Designing a nanobody against a Laribacter PepSY domain

How does a binder grip a surface where a few greasy side chains lie among many charged ones? The target, a PepSY domain-containing protein from Laribacter, offers a helix beside a strand rich in lysine and arginine, and whatever binds there must compete with water. All structures and binding effects described here are computed, not measured.

Target sequence: MSPAPYAVALLAFSSTPVLADPPATPCTQAPRSEWMSDEKLLTAVRQQGYKLKRFDMERNCAEVEGWNAQGARVELRLDPTSARVVSCKYK

Starting nanobody: QVKLEESGGGLVQAGGSLRLSCAASERMINKFDVAWFRQAPGAEREFVAVILWGDGGTYYADSVKGRFTISRDNAKVTVYLQMNNLKREDTAVYFCAVIYYGDISTDADDYGYWGQGTQVTVSS

Modelled complex:
């Protein structure tokens, strides 16, 4: 039984320089009454091992710039109802 | 978004005093350590003083210790820098900045939000 070759599907997903980053999609459709408080969100982010530099609320996301546990710079978007990390972008 | 506004800068004679203010506009100010940095022409930003959110602990650069006092007015969410016995070497743009993490840091790169700065000029 041959190992399947990693068929490198060279799907060139090129982010062309003509396109700006797509607008951030909301992290939740839940109304603000269901969101965790900023204090609870910040605590949850720190409990996941992140050091925080900036924290902002945009487009129904908690947006965090900071460092992960290994010291790498990251940008996070979190669902404010649960502190679930929706995206993580390394810098 | 946290927005910071410094005020109280100006021209003062050596030996004089000034009081700088840093006002914050956001709900997050009560979770930040607040620091003053300064930048003389052609220099990098230099740490001056910090006040910690929790216990209100304060820390100072050696060059200003004993002359400058950082404090806060919790009712108005304003942080102050009282600068006494000013010297020509204190001439700089003074910035307030905030960091959430709560550790003492003298590294400007750790601070996430900055004011636009206020000029302090000490004449001889």

Numbering runs sequentially along each chain, not by an antibody scheme. At the start, the binder's CDR1 loop pairs K31 with target E39. In CDR3, Y100 rests against target L42 and L52, while D109, D110, G112 and Y113 engage the target strand from K51 to D56. Each variant is built on the running best and compared with it.

Is this binder improved by R27->K? It appears not; predicted binding worsens. R27, in CDR1, has no lasting target contact in the starting design, and the lysine variant cannot be placed reliably. The contacts do not explain why this conservative swap hurts.

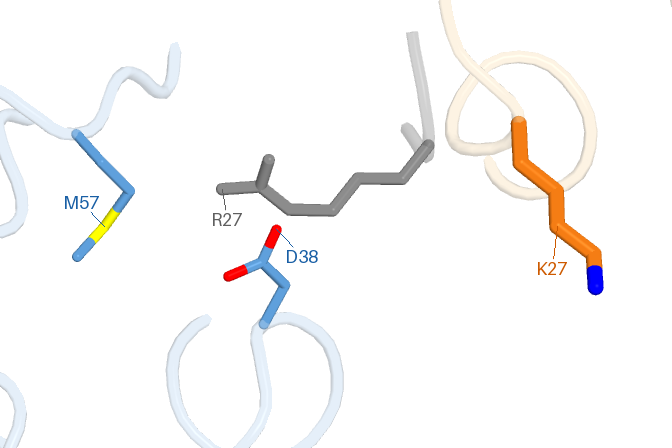
R27->K laid onto the earlier pose near D38 and M57, with the old side chain gray, the new one orange and target residues blue. Dashes in these pictures mark polar contacts in a single prediction; the description keeps to bonds found in a majority of the models.

True or false: Y111->W + G112->D would cost the binder some of its binding. True, with a large predicted loss and no dependable pose. In CDR3, Y111 only grazes target K53, while the backbone of G112 hydrogen-bonds to target R54. Both substitutions add bulk, and this variant cannot separate their effects.

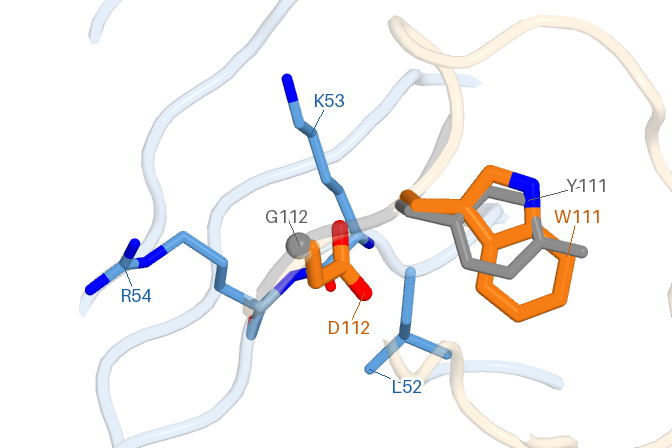
Y111->W + G112->D laid onto the earlier pose, with target L52, K53 and R54.

Predict the consequence of Y100->I + D109->Y for target engagement. Probably weaker engagement. The pair removes the ring lying against the target's leucines and the acid at a position whose backbone bonds to target K53. The variant's placement is uncertain, and either change could be responsible.

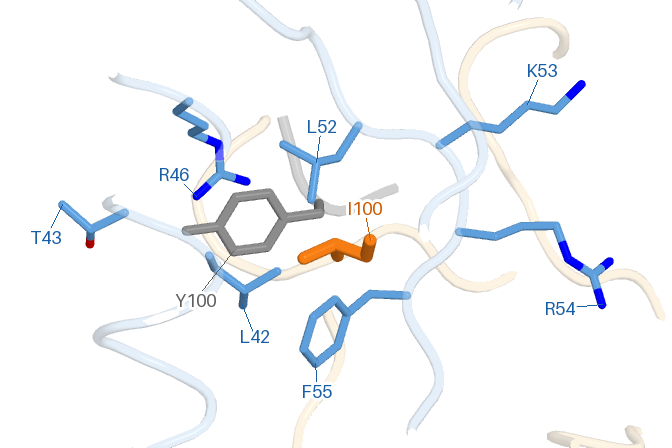
Y100->I with target L42, R46 and L52 through F55.

Does D103->Y improve the binder? It appears so, with a large predicted gain. This CDR3 aspartate has no persistent contact, whereas tyrosine lies against target R46, K51 and L52 and hydrogen-bonds to the L52 backbone. A ring can cover the hydrocarbon stems of arginine and lysine, which may be why it suits this basic patch. Although binder K31 loses its contacts with target E39, the variant becomes the running best.

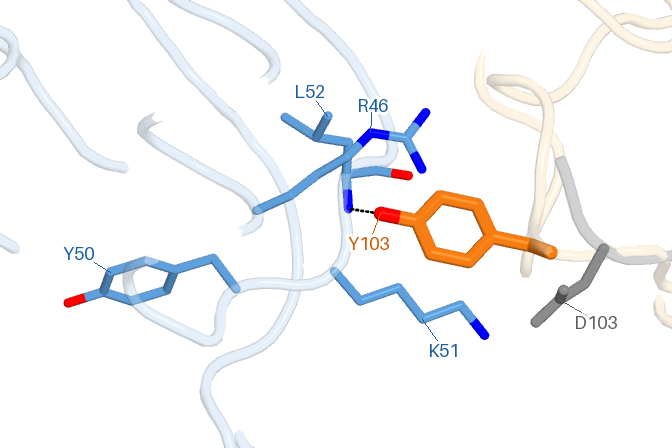
D103->Y with target R46, Y50, K51 and L52.

True or false: G112->Y would cost the binder some of its grip. True; much of the predicted binding is lost, and no clear pose emerges. Glycine bonds to target R54 through its backbone, so a side chain may obstruct that close approach to the strand.

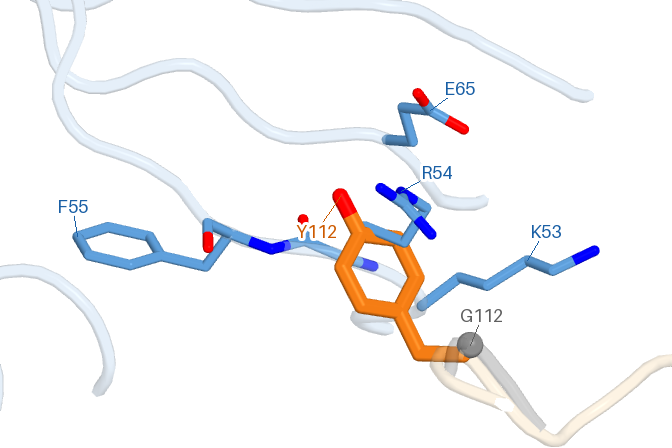
G112->Y laid onto the earlier pose, with target K53, R54, F55 and E65.

Predict the consequence of Y100->F. Probably stronger engagement. In the running best, Y100 touches target L42 and L52 through F55, and phenylalanine keeps those neighbors. Dropping the hydroxyl plausibly avoids burying a polar group in a greasy spot. Elsewhere, binder Y113 regains a hydrogen bond to target D56, while binder R27 loses a salt bridge it had acquired with target D38. F100 is carried forward.

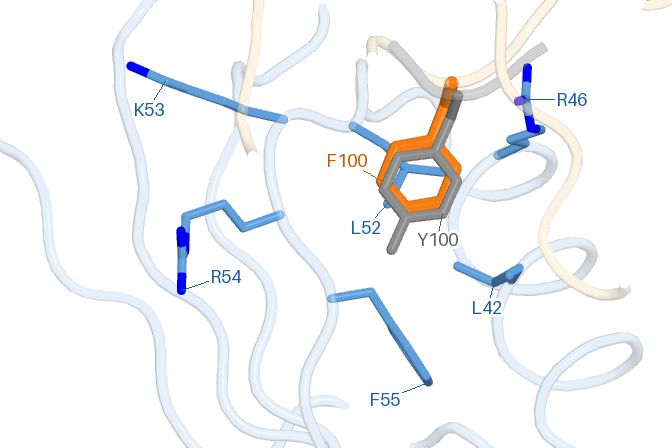
Y100->F with target L42, R46 and L52 through F55.

Is the binder improved by F100->L? It appears not; predicted binding worsens sharply and the pose becomes uncertain. Leucine is hydrophobic too, but it probably cannot span the space between helix and strand as the flat ring of phenylalanine or tyrosine does.

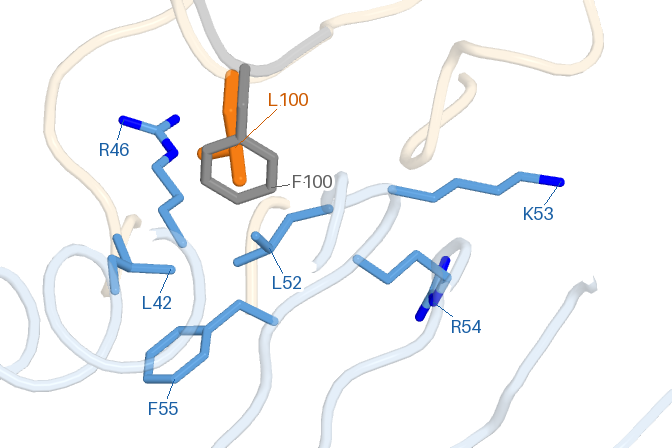
F100->L with target L42, R46 and L52 through F55.

True or false: Y111->I would cost the binder some binding. True, and the computed loss is large, with no reliable placement. The faint contact of Y111 with target K53 does not account for this. The tyrosine may instead support the shape of CDR3.

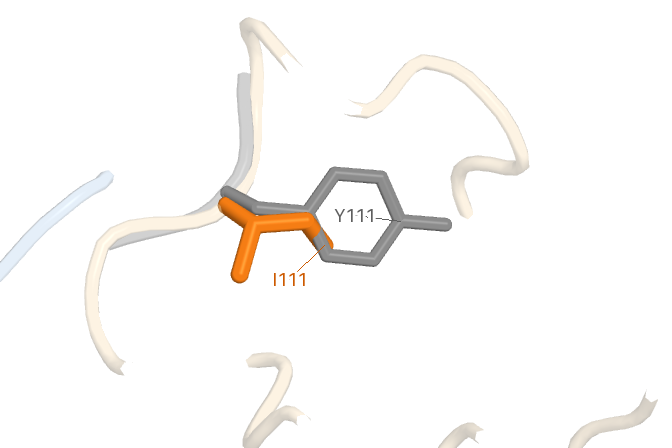
Y111->I, with no target residue close enough to be drawn.

Predict the consequence of G112->Y now that the binder carries F100. Probably far weaker engagement. The glycine's backbone bond to target R54 again gives way to an unresolved pose, so the change at position 100 does not appear to make room here.

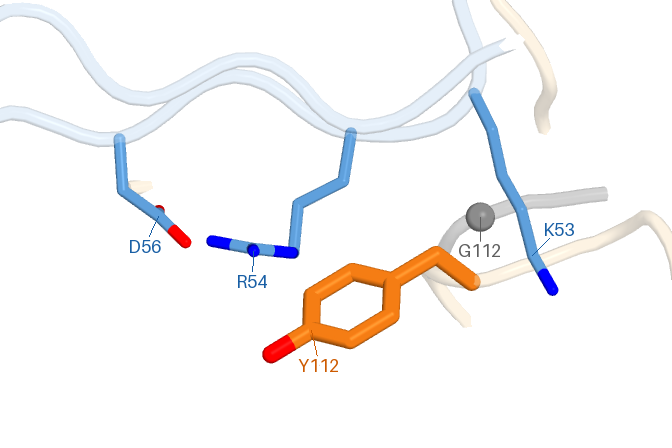
G112->Y with target K53, R54 and D56.

Is this binder improved by Y113->N? It appears not; predicted binding falls steeply. Y113, in CDR3, leans on target R54 and hydrogen-bonds to D56 and the F55 backbone. The asparagine variant finds no convincing pose, perhaps because this residue, though polar, lacks the ring's reach and surface.

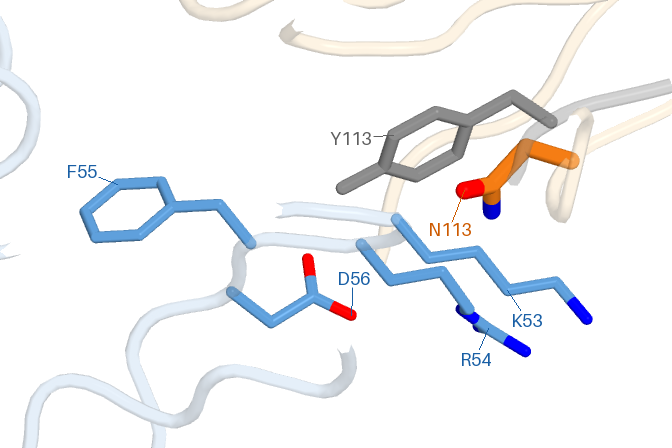
Y113->N with target K53 through D56.

True or false: F100->K + Y103->D would cost the binder some of its hold. True; the predicted loss is large and the placement unclear. Charges replace both rings that contact target L52. Restoring D103 undoes an earlier gain, and lysine seems ill suited to a greasy spot with basic neighbors, but their shares cannot be separated.

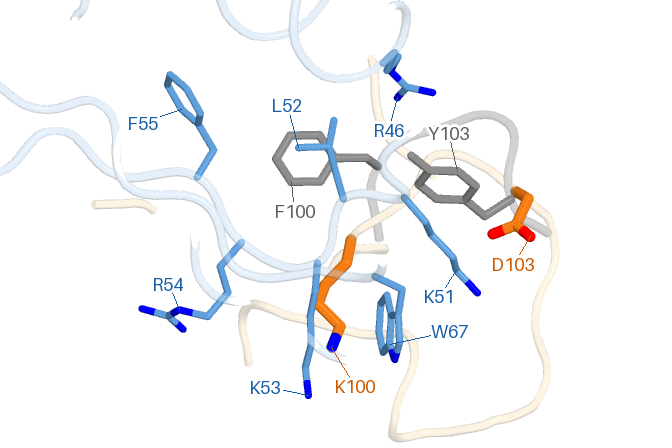
F100->K + Y103->D laid onto the earlier pose, with target R46, K51 through F55 and W67.

Predict the consequence of N30->S. Probably no change in engagement. Neither small polar residue makes a lasting target contact from this CDR1 position, so the running best keeps N30.

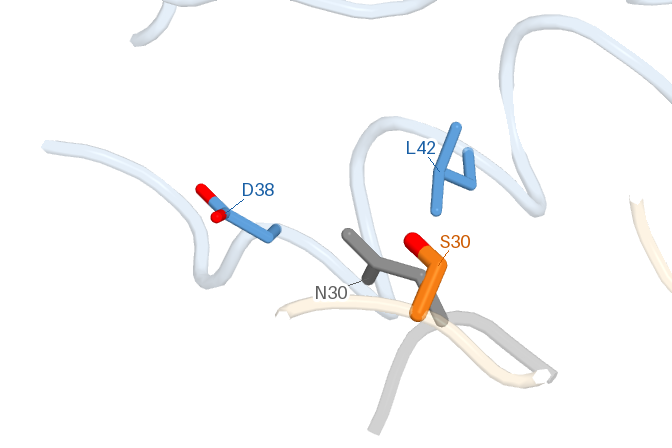
N30->S with target D38 and L42.

Does Y113->W improve the binder? It appears not; predicted binding is far worse, with no trustworthy pose. Tryptophan offers a ring for target R54 but is wider and lacks the hydroxyl. Taken with the asparagine result, this suggests that the position needs tyrosine's particular shape and hydrogen bonding.

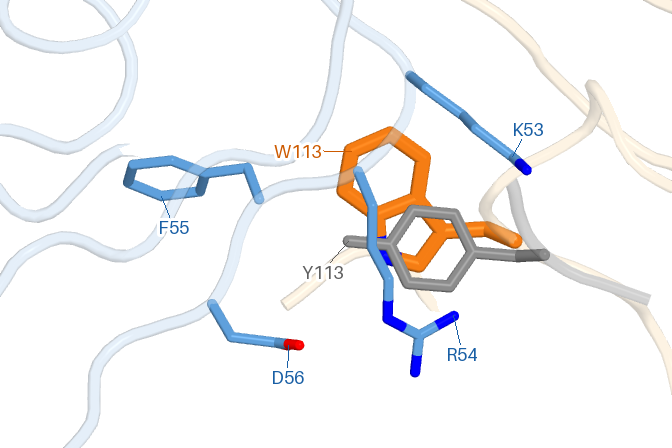
Y113->W with target K53 through D56.

True or false: K31->R would cost the binder some binding. False; predicted binding is retained at about the same level. K31 now only brushes target E39, whereas arginine rests against it and forms a salt bridge. Exposed ion pairs often gain little over contact with water, which may explain the tie. K31 stays.

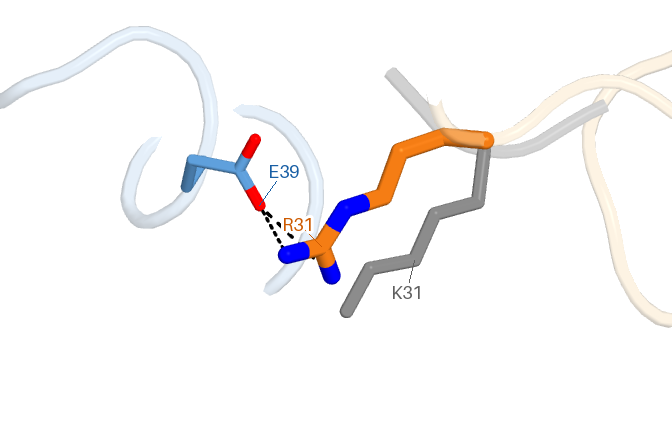
K31->R with target E39.

Predict the consequence of Y111->W alone. Probably much weaker engagement, and the pose is lost. Y111 hardly meets target K53, yet neither a larger ring nor isoleucine can replace it. That fits a specific role within the loop, though the contacts cannot confirm one.

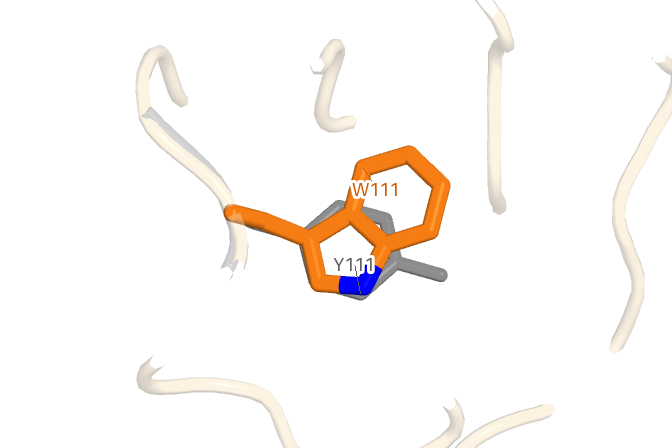
Y111->W, with no target residue near enough to appear.

Is the binder improved by G112->F? It appears not; predicted binding drops heavily and no firm placement remains. Phenylalanine fares like tyrosine where glycine bonds to target R54, suggesting that the trouble is bulk or lost backbone freedom rather than the hydroxyl.

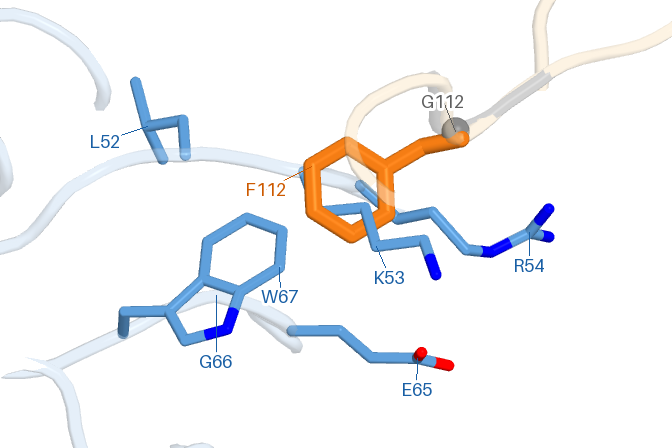
G112->F laid onto the earlier pose, with target L52, K53, R54 and E65 through W67.

True or false: N30->Y + D110->E would cost the binder some binding. False; it gains predicted binding. Where N30 had no stable contact, Y30 hydrogen-bonds to target D38 and lies against D38, L42 and F55. In CDR3, E110 keeps the aspartate's salt bridge to target K51 and, being longer, also reaches W67. Binder Y113 loses its bond to target D56. Both substitutions add contact, so neither can claim the gain alone, and both enter the running best.

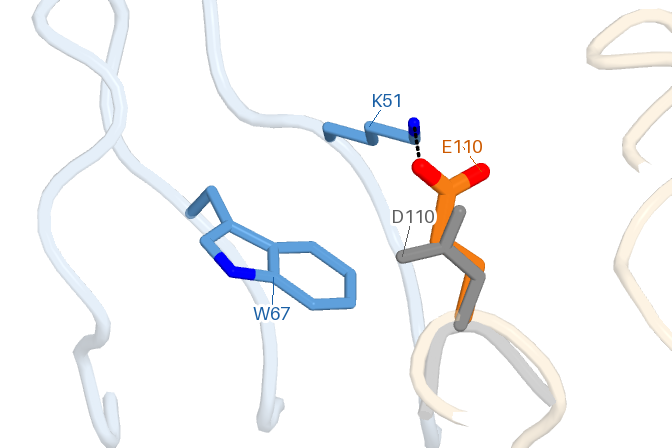
D110->E with target K51 and W67.

Predict the consequence of Y101->D. Probably weaker engagement. This CDR3 tyrosine hydrogen-bonds to target R46 through its backbone. Aspartate forms a salt bridge with R46 instead, and binder Y113 recovers its bond to target D56. These apparently fail to repay the loss of the ring or the cost of stripping water from the acid, so Y101 stays.

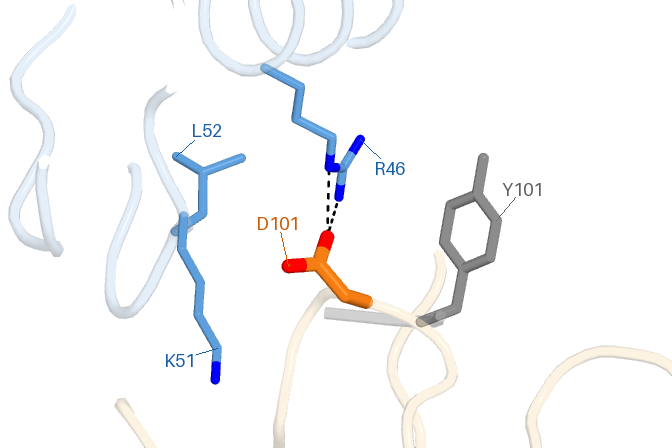
Y101->D with target R46, K51 and L52.

The best design overall carries N30->Y + Y100->F + Y103 in place of D103, together with D110->E. It is predicted to bind far better than the start, with moderate confidence in the modelled interface.

Final nanobody: QVKLEESGGGLVQAGGSLRLSCAASERMIYKFDVAWFRQAPGAEREFVAVILWGDGGTYYADSVKGRFTISRDNAKVTVYLQMNNLKREDTAVYFCAVIFYGYISTDADEYGYWGQGTQVTVSS

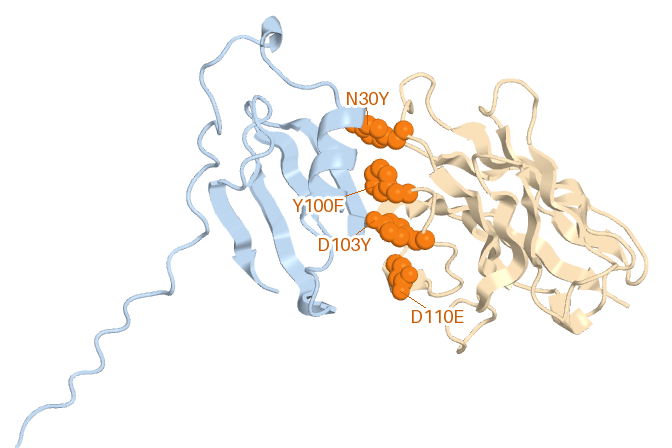
The final complex, with the target pale blue, the binder pale orange and side chains that differ from the start as orange spheres.

For this target, the predictions favor aromatic rings over the greasy patch between helix and strand: phenylalanine at binder position 100 against target L42, L52 and F55, and tyrosine at 103 beside target K51 and L52. Along the strand they favor glycine at 112 and tyrosine at 113, both meeting target R54. Tyrosines at 101 and 111 are worth keeping too. Y30 and E110 are supported as a pair, and D109, never changed alone, forms salt bridges with target K53 and R73 in the final model. Position 31 accepts lysine or arginine.

The changes to avoid are leucine at 100, bulk at 112, replacements for Y111 or Y113, and aspartate at 101 or 103. Despite the site's many charges, the models reward well-fitted rings and close backbone contact more than extra salt bridges.